Substitutions in an antibody Fv modelled against ribosomal protein bS16

The surface covered by the Fv centred on a helix and the loop that follows it, and took in neighbouring strands, part of another helix and a basic stretch near the C-terminus. It belonged to small ribosomal subunit protein bS16 from a bacterium of the candidate phyla. All structures were predicted, and the effect of each sequence change was inferred from computation rather than measured.

Target sequence: MLKIRLSRQGRKGRPFYRVVLTEHTKPVKSSFKEVFGWFDPLAHKMEVNVEMIKSWIAKGAQLSERVAKILFAETKDAIFQKFFIERTRTAKTKKEVK

Starting Fv: VH: QVQLVQSGAEVKKPGSSVKVSCKASGGSFSNYSMHWVRQAPGQGLEYLGYITPSNGAWNYNEKFKGRVTITADKSTSTAYMELSSLRSEDTAVYYCARLPYSLSRDYSDYWGQGTMVTVSS VL: DVVMTQSPLSLPVTLGQPASISCRSSQSLYDEDLGNFLYWFQQRPGQSPRRLIYKASTRDSGVPDRFSGSGSGTDFTLKISRVEAEDVGVYYCMQDYQVLNTFGQGTKLEIK

Structure prediction before any mutation:
């Protein structure tokens, strides 16, 4: 099973990631098939080849929830939505009444 | 290089429907959401909704619930917005827009030229 | 619904002087991974809108550096350091935090 996920590159307290295609059970560095780009959560920036990511998903690749959430927020493409449970930014405003 | 061309102006009677088209050229159609926004004369921008052509995902502004339908045809690279039960307050310029994800500087927003829809008796 | 409130709604400015437009949201637009889901648009007279700023502070390609955005959470500002004649138009903030976007009322910038 091939999976698109974040590969941690930064040191402790300074996260930085590559977005990579890997086999689910293998170490990321020694087994990745593709590098799609990078994600810097401190800068709130990602640069990735979205078309290449979509092509691999069409071939059956899986997508990690965090990458899927980021790509859905930026593209609104439902192809990414199926890889995460939407925990809406509005969930805290909903009032429960019984 | 990406270009969005909308259908021409329309004059409609109250109670009828209008369907505005938005044809994309010069880039990928199915990879990006197509948004619809309107602007009444002398007024601000009002969001209607979007569609993502690759899988038909969509959402509409609740204000227009039951009256707005947004669709896409991948084979012609064309998005459509249909508004039914027209009222005089629906008189506006209707825009389509491709609003790319903000993680990459390779993508700009693209807007159609606008389609004037006039609702009058 | 997220309500976006702009001030001022009308902004007469002398050429070469700074201009500042405020935008407030009814709820936070901040995400710890993706930053602030706030955008600024410009609409020149007779034209379609154009995005100027995304993620509150990042200029789009081709946008002059006299435009800058700032703020976080619920309070945001668009500044023009030196207003030029071509800057006449209406400026809108927009949130993309909720799936359905909402615009501010618009700020009409005029040269006095």
């Amino acid at each position: 099973m091939l999976k698109i996920r974040l590969s941690r590159q930064g040191r402790k307290g300074r996260p930085f990631y590559r977005v990579v295609l890997t086999e689910h059970t293998k170490p990321v560095k020694s087994s990745f098939k593709e590098v799609f780009g990078w994600f810097d959560p401190l800068a709130h920036k990602m640069e990735v080849n979205v078309e290449m990511i979509k092509s691999w998903i069409a071939k059956g690749a899986q997508l990690s929830e965090r990458v899927a959430k980021i790509l859905f927020a930026e593209t609104k493409d439902a192809i990414f939505q199926k890889f995460f449970i939407e925990r809406t930014r509005t969930a805290k405003t909903k009032k429960e009444v019984k | 290089q990406v270009q969005l061309v909308q259908s021409g102006a329309e004059v409609k009677k109250p109670g009828s429907s209008v369907k505005v088209s938005c044809k994309a050229s010069g880039g990928s159609f199915s990879n990006y959401s197509m948004h619809w926004v309107r602007q009444a004369p002398g007024q601000g921008l009002e969001y209607l909704g979007y569609i993502t052509p690759s899988n038909g995902a969509w959402n509409y502004n609740e204000k227009f619930k039951g009256r707005v339908t947004i669709t896409a045809d991948k084979s012609t690279s064309t998005a459509y917005m249909e508004l039914s039960s027209l009222r005089s307050e629906d008189t506006a310029v209707y825009y389509c827009a491709r609003l790319p994800y903000s993680l990459s500087r390779d993508y700009s927003d693209y807007w159609g030229q606008g389609t004037m829809v006039t609702v009058s008796s | 619904d997220v309500v976006m409130t702009q001030s001022p709604l009308s902004l007469p400015v002398t050429l070469g002087q700074p201009a500042s437009i405020s935008c407030r949201s009814s709820q936070s637009l901040y995400d710890e991974d993706l930053g602030n889901f706030l955008y600024w648009f410009q609409q020149r007279p007779g034209q379609s809108p154009r995005r100027l700023i995304y993620k509150a502070s990042t200029r789009d390609s081709g946008v002059p550096d006299r435009f800058s955005g700032s703020g976080s959470g619920t309070d945001f500002t668009l500044k023009i350091s030196r207003v030029e004649a071509e800057d006449v138009g209406v400026y809108y903030c927009m949130q993309d935090y909720q799936v359905l976007n909402t615009f501010g009322q618009g700020t009409k910038l005029e040269i006095k």

Numbering is sequential along each chain. Binder residues are marked VH or VL, and unmarked residues belong to the target. Each trial was built on and compared with the current lead, the best design up to that point.

Trial 1 combined VH N31S with VH P100G and gave a predicted gain. In CDR-H1, VH Asn31 had lain against Glu51 and Lys54 and hydrogen-bonded to them, whereas serine kept only the bond to Glu51. VH position 100, in CDR-H3, had no persistent contact as proline or glycine, but nearby VH Leu103 now reached Leu71. Glycine may have let the loop settle differently, although neither substitution was tested alone. Both were carried forward.

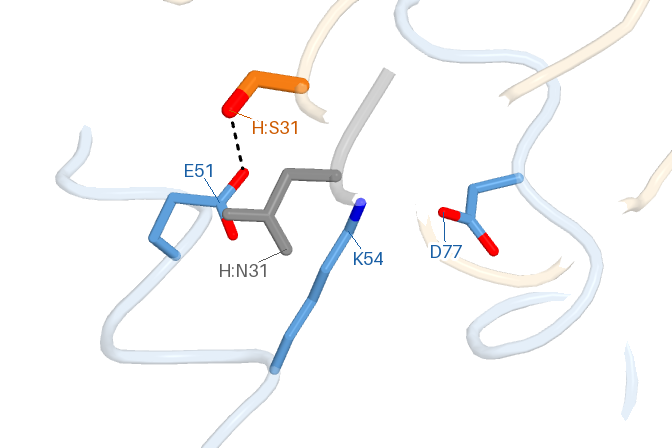
VH N31S beside Glu51, Lys54 and Asp77, with the old side chain in gray, the new one in orange and target residues in blue. Throughout, dashed lines are the polar contacts of just the one model drawn; a bond that most other predictions lack is treated as absent in the text.

In trial 2, VL D33N was predicted to improve binding. This CDR-L1 residue still rested on Phe39 and Ile70 and kept its backbone hydrogen bond to His44, while its salt bridge to Arg66 became a hydrogen bond. A neutral amide is probably easier than a carboxylate to bury beside hydrophobic side chains. Elsewhere, VH Gly56 gained a backbone bond to Lys94, and VH His35 and VH Ala57 lost contact with Lys76 and Ala78. The variant became the current lead.

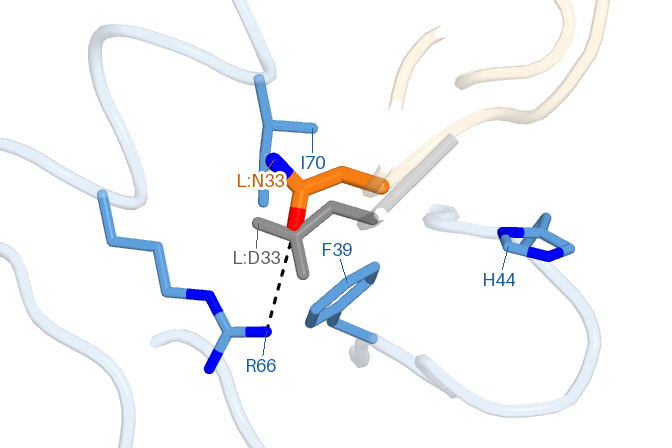
VL D33N with Phe39, His44, Arg66 and Ile70.

Trial 3 paired VH R105I with VL L34F, for a large predicted loss. VH Arg105 had lain against Glu47, and VL Leu34 against Ile70 and Glu74. The variant could not be placed reliably on the target, so its contacts offered no explanation.

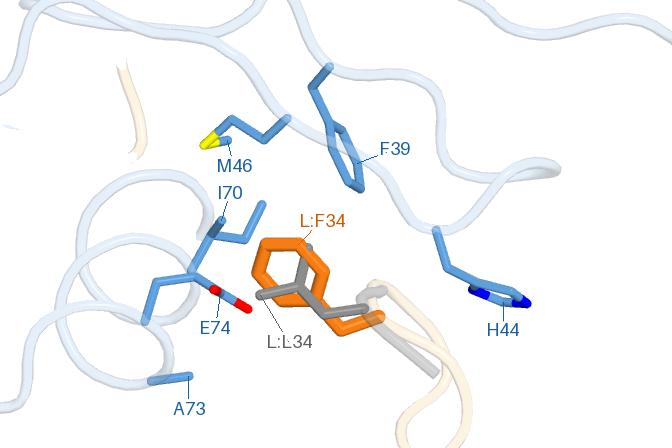
VL L34F among Phe39, His44, Met46, Ile70, Ala73 and Glu74.

VL F37K and VL Y97V, in trial 4, left predicted binding about the same. Lysine exchanged the phenylalanine's contact with Ala73 for a salt bridge to Glu74, while VL Lys55 lost its own bridge to that glutamate. In CDR-L3, valine kept the backbone bond to Arg89 but lacked the tyrosine's side-chain bond and packing. The gains and losses may have cancelled, and neither substitution was kept.

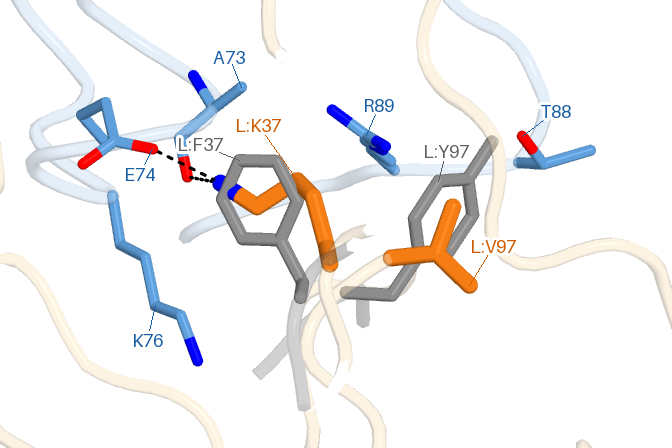
VL F37K and VL Y97V with Ala73, Glu74 and Arg89.

Trial 5, VH S54R, produced a much poorer predicted binder. The CDR-H2 serine had hydrogen-bonded to Lys54. Arginine formed a salt bridge with Glu51 but also pressed its positive charge close to Lys54, and repulsion or crowding there probably outweighed the new pairing.

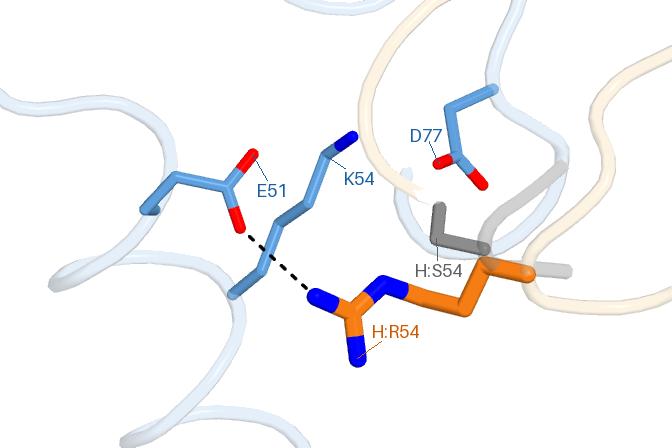
VH S54R beside Glu51, Lys54 and Asp77.

For VH N55E with VH R105H, in trial 6, the predicted effect was negative. VH Asn55 had hydrogen-bonded to Asp77, whereas glutamate touched Ile79 and set one acidic group beside another. VH His105 preserved the contact with Glu47, and VH Trp58 came away from Lys92. Repulsion from Asp77 was a plausible cause, though the substitutions were not separated.

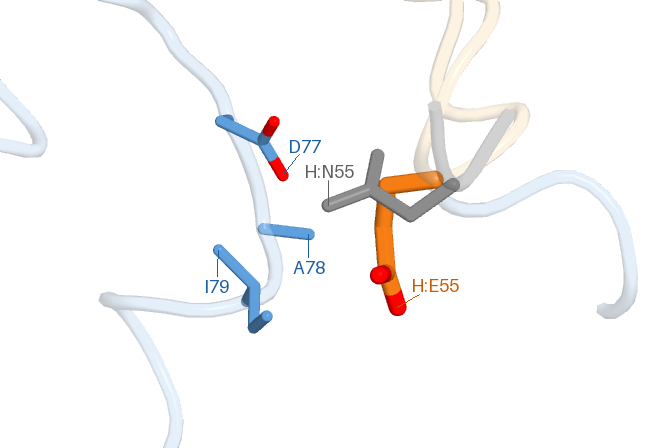
VH N55E next to Asp77, Ala78 and Ile79.

In trial 7, VL F37A was expected to hurt binding. Without the ring, the contact with Ala73 disappeared and alanine made no lasting one in its place, suggesting that this position needed a side chain long enough to reach the helix. Hydrogen bonds around Lys76 also rearranged, and VH Gly56 lost its bond to Lys94.

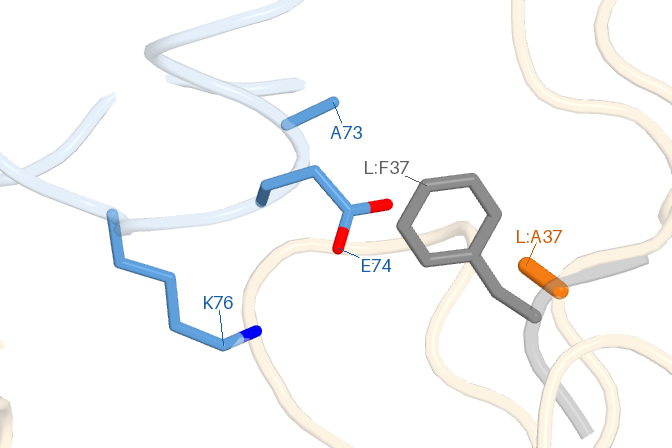
VL F37A with Ala73, Glu74 and Lys76.

Trial 8, VH S102A, was predicted to be roughly neutral. Alanine retained the backbone bond to Glu74 but gave up the serine's hydroxyl bond to it and the backbone bond to Lys45. The hydroxyl therefore seemed to add little, perhaps because water could satisfy the glutamate equally well. The current lead kept serine.

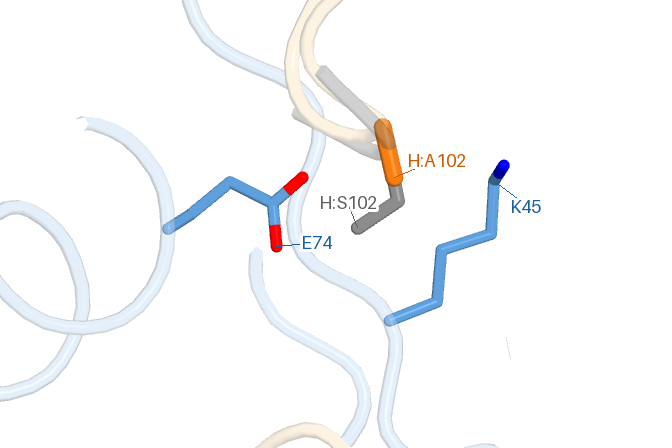
VH S102A beside Lys45 and Glu74.

VH N55H, in trial 9, was predicted to impair binding. Histidine lay against Asp77 and Ile79 without reproducing the asparagine's hydrogen bond to Asp77. That bond had also gone in trial 6, which suggested that added contact with Ile79 was a poor exchange for it.

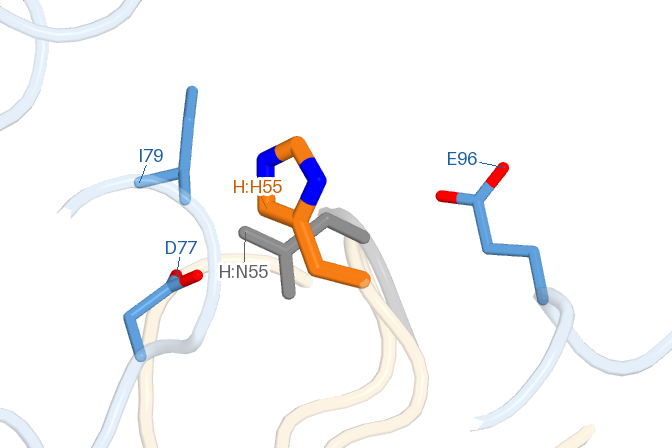
VH N55H with Asp77, Ile79 and Glu96.

Trial 10 introduced VH Y101L and VL L34N, and the predicted effect was strongly negative. VH Leu101 still met Glu74 and Thr75, while VL Asn34 touched Ile70 but no longer Glu74. The Fv shifted on the target, breaking the links from VH Tyr50 to Lys76, VH Gly56 to Lys94 and VL Asp31 to Arg89. Either original side chain, or both, may have helped to set its orientation.

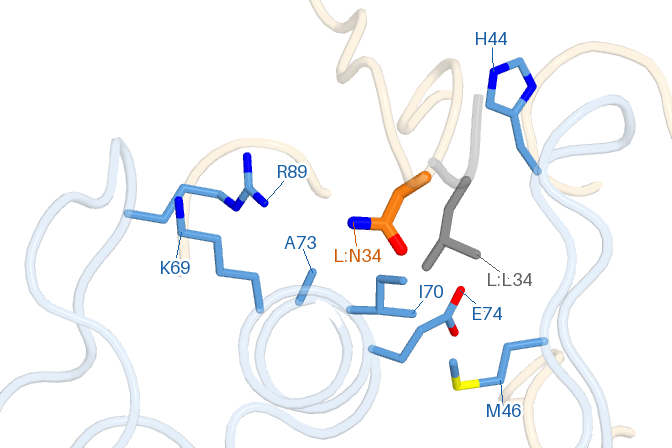
VL L34N among His44, Met46, Ile70, Ala73 and Glu74.

Trial 11 introduced VH S33N and VL F37R, yielding a better predicted binder. VH Ser33 had only grazed Thr75, whereas asparagine hydrogen-bonded to its backbone. Where the phenylalanine had simply touched Ala73, VL Arg37 bonded to the Ala73 backbone, lay along Glu74 and formed a salt bridge with it. VL Lys55 switched from Glu74 to the His44 backbone. Hydrogen-bond donors plausibly suited the exposed carbonyls at this end of the helix, but the credit could not be divided between the substitutions. Both entered the current lead.

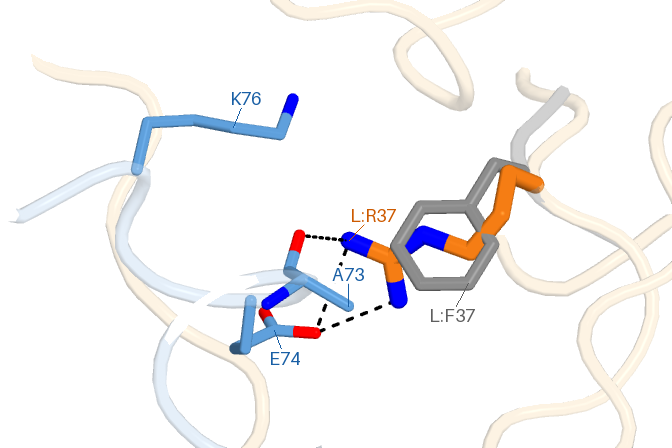
VL F37R with Ala73, Glu74 and Lys76.

In trial 12, VH Y101F with VL Y97L brought a predicted loss. VH Phe101 stayed on Thr75 but left Glu74, and VL Leu97 kept none of the tyrosine's hydrogen bonding or packing with Arg89. VH Ser54 also lost its bond to Lys54. Removing either tyrosine could have been responsible.

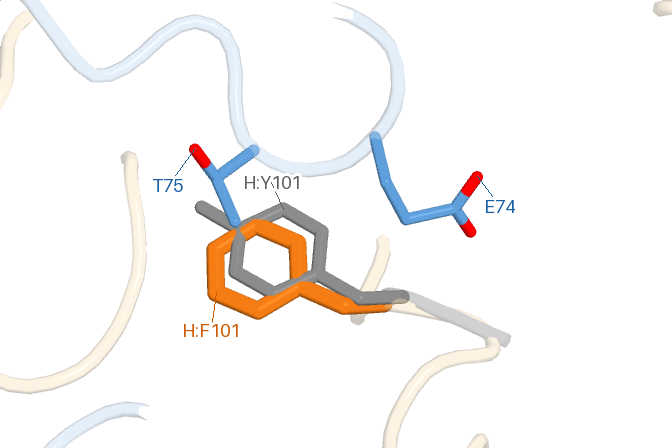
VH Y101F beside Glu74 and Thr75.

Trial 13, VH S31G, gave a poorer predicted binder. In the current lead the serine rested against Glu51, which glycine scarcely reached. The missing contact, or greater flexibility in CDR-H1, may have accounted for the difference.

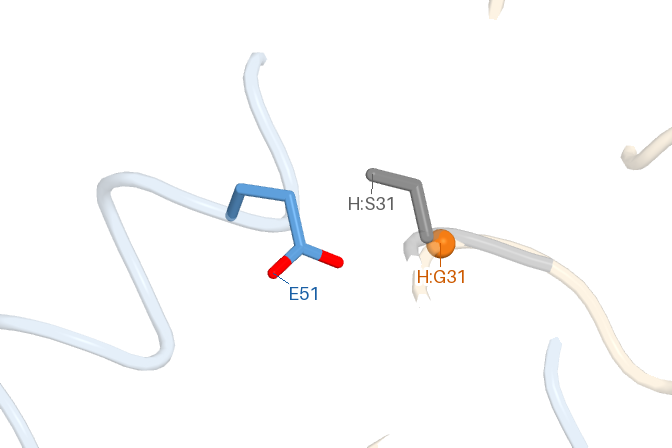
VH S31G next to Glu51.

VL L34Q and VL Y97W, in trial 14, were together expected to hurt binding. Glutamine added a hydrogen bond to Glu74 but lost the leucine's contact with Ala73. Tryptophan held Arg89 only through the backbone, and the salt bridge from VL Asp31 to Arg89 broke. The new polar contact apparently did not make up for these losses.

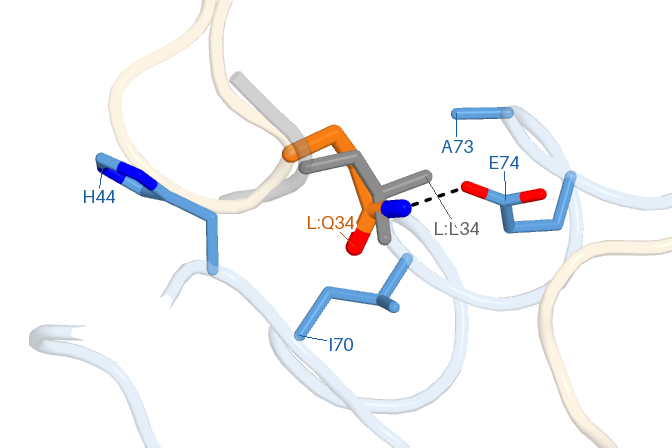
VL L34Q with His44, Ile70, Ala73 and Glu74.

In trial 15, VH Y50W was predicted to impair binding. Tryptophan remained against Lys76 and extended to Ala91, but lacked the tyrosine's hydrogen bond to the Lys76 backbone. A well-placed hydroxyl seemed to matter more here than a larger ring.

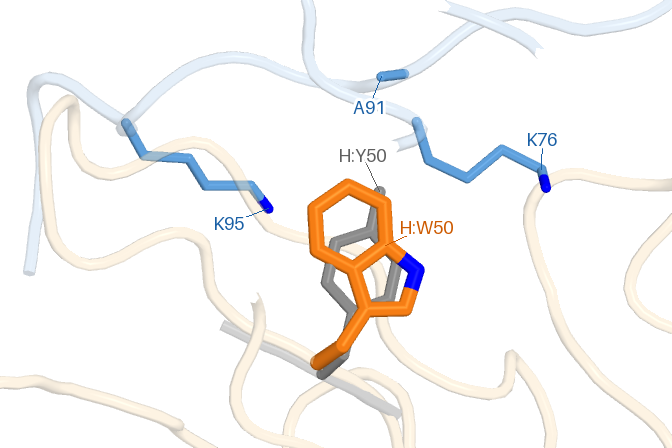
VH Y50W beside Lys76, Ala91 and Lys95.

Trial 16 combined VL Y97D with VL V99Q and gave a large predicted loss. Aspartate left Arg89 and only brushed Lys76, while glutamine lost the valine's hydrophobic contact with Phe72. The backbone bonds from VL Asp96 and VL Gln98 to Lys76 also disappeared, as did the bridge from VL Asp31 to Arg89. The pair appeared to have loosened much of CDR-L3.

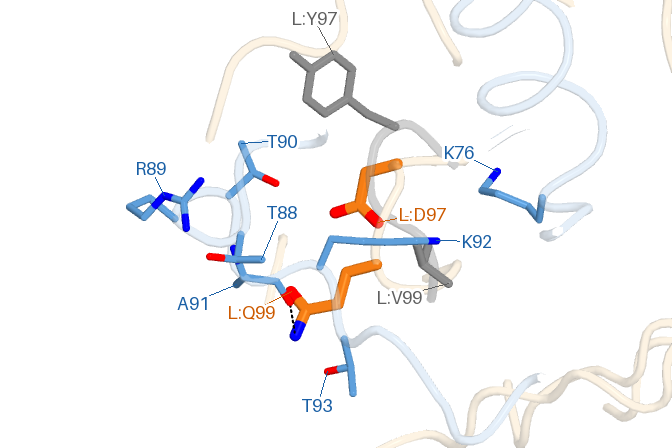
VL Y97D and VL V99Q with Lys76 and the stretch from Thr88 to Thr93.

The best design overall was that of trial 11, a far better predicted binder than the starting Fv. It carried VH N31S, VH S33N, VH P100G, VL D33N and VL F37R.

Final Fv: VH: QVQLVQSGAEVKKPGSSVKVSCKASGGSFSSYNMHWVRQAPGQGLEYLGYITPSNGAWNYNEKFKGRVTITADKSTSTAYMELSSLRSEDTAVYYCARLGYSLSRDYSDYWGQGTMVTVSS VL: DVVMTQSPLSLPVTLGQPASISCRSSQSLYDENLGNRLYWFQQRPGQSPRRLIYKASTRDSGVPDRFSGSGSGTDFTLKISRVEAEDVGVYYCMQDYQVLNTFGQGTKLEIK

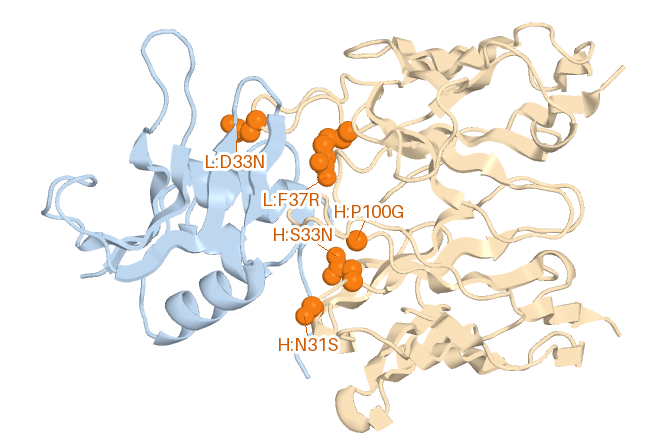
The whole final complex, with the target in pale blue, the Fv in pale orange and side chains that differ from the start as orange spheres.

The predictions favored a binder that gripped the segment from Ala73 to Asp77 with hydrogen-bond donors: VL Arg37 at Ala73 and Glu74, VH Asn33 at Thr75, VH Tyr50 at Lys76 and VH Asn55 at Asp77. Hydrophobic and aromatic side chains surrounded these, with VL Leu34, VL Val99, VH Tyr101 and VH Leu103 on the helix and VL Tyr97 on Arg89. The predictions also favored a neutral amide at VL 33, beside Phe39 and Ile70, and serine at VH 31 together with glycine at VH 100, while the hydroxyl at VH 102 was dispensable. They disfavored a long cation beside Lys54, glutamate or histidine facing Asp77, tryptophan at VH 50, and trimming VL 37 to alanine or VH 31 to glycine. Every variant that replaced VL Leu34 or VH Tyr101 was also a poorer predicted binder, although each carried a second substitution.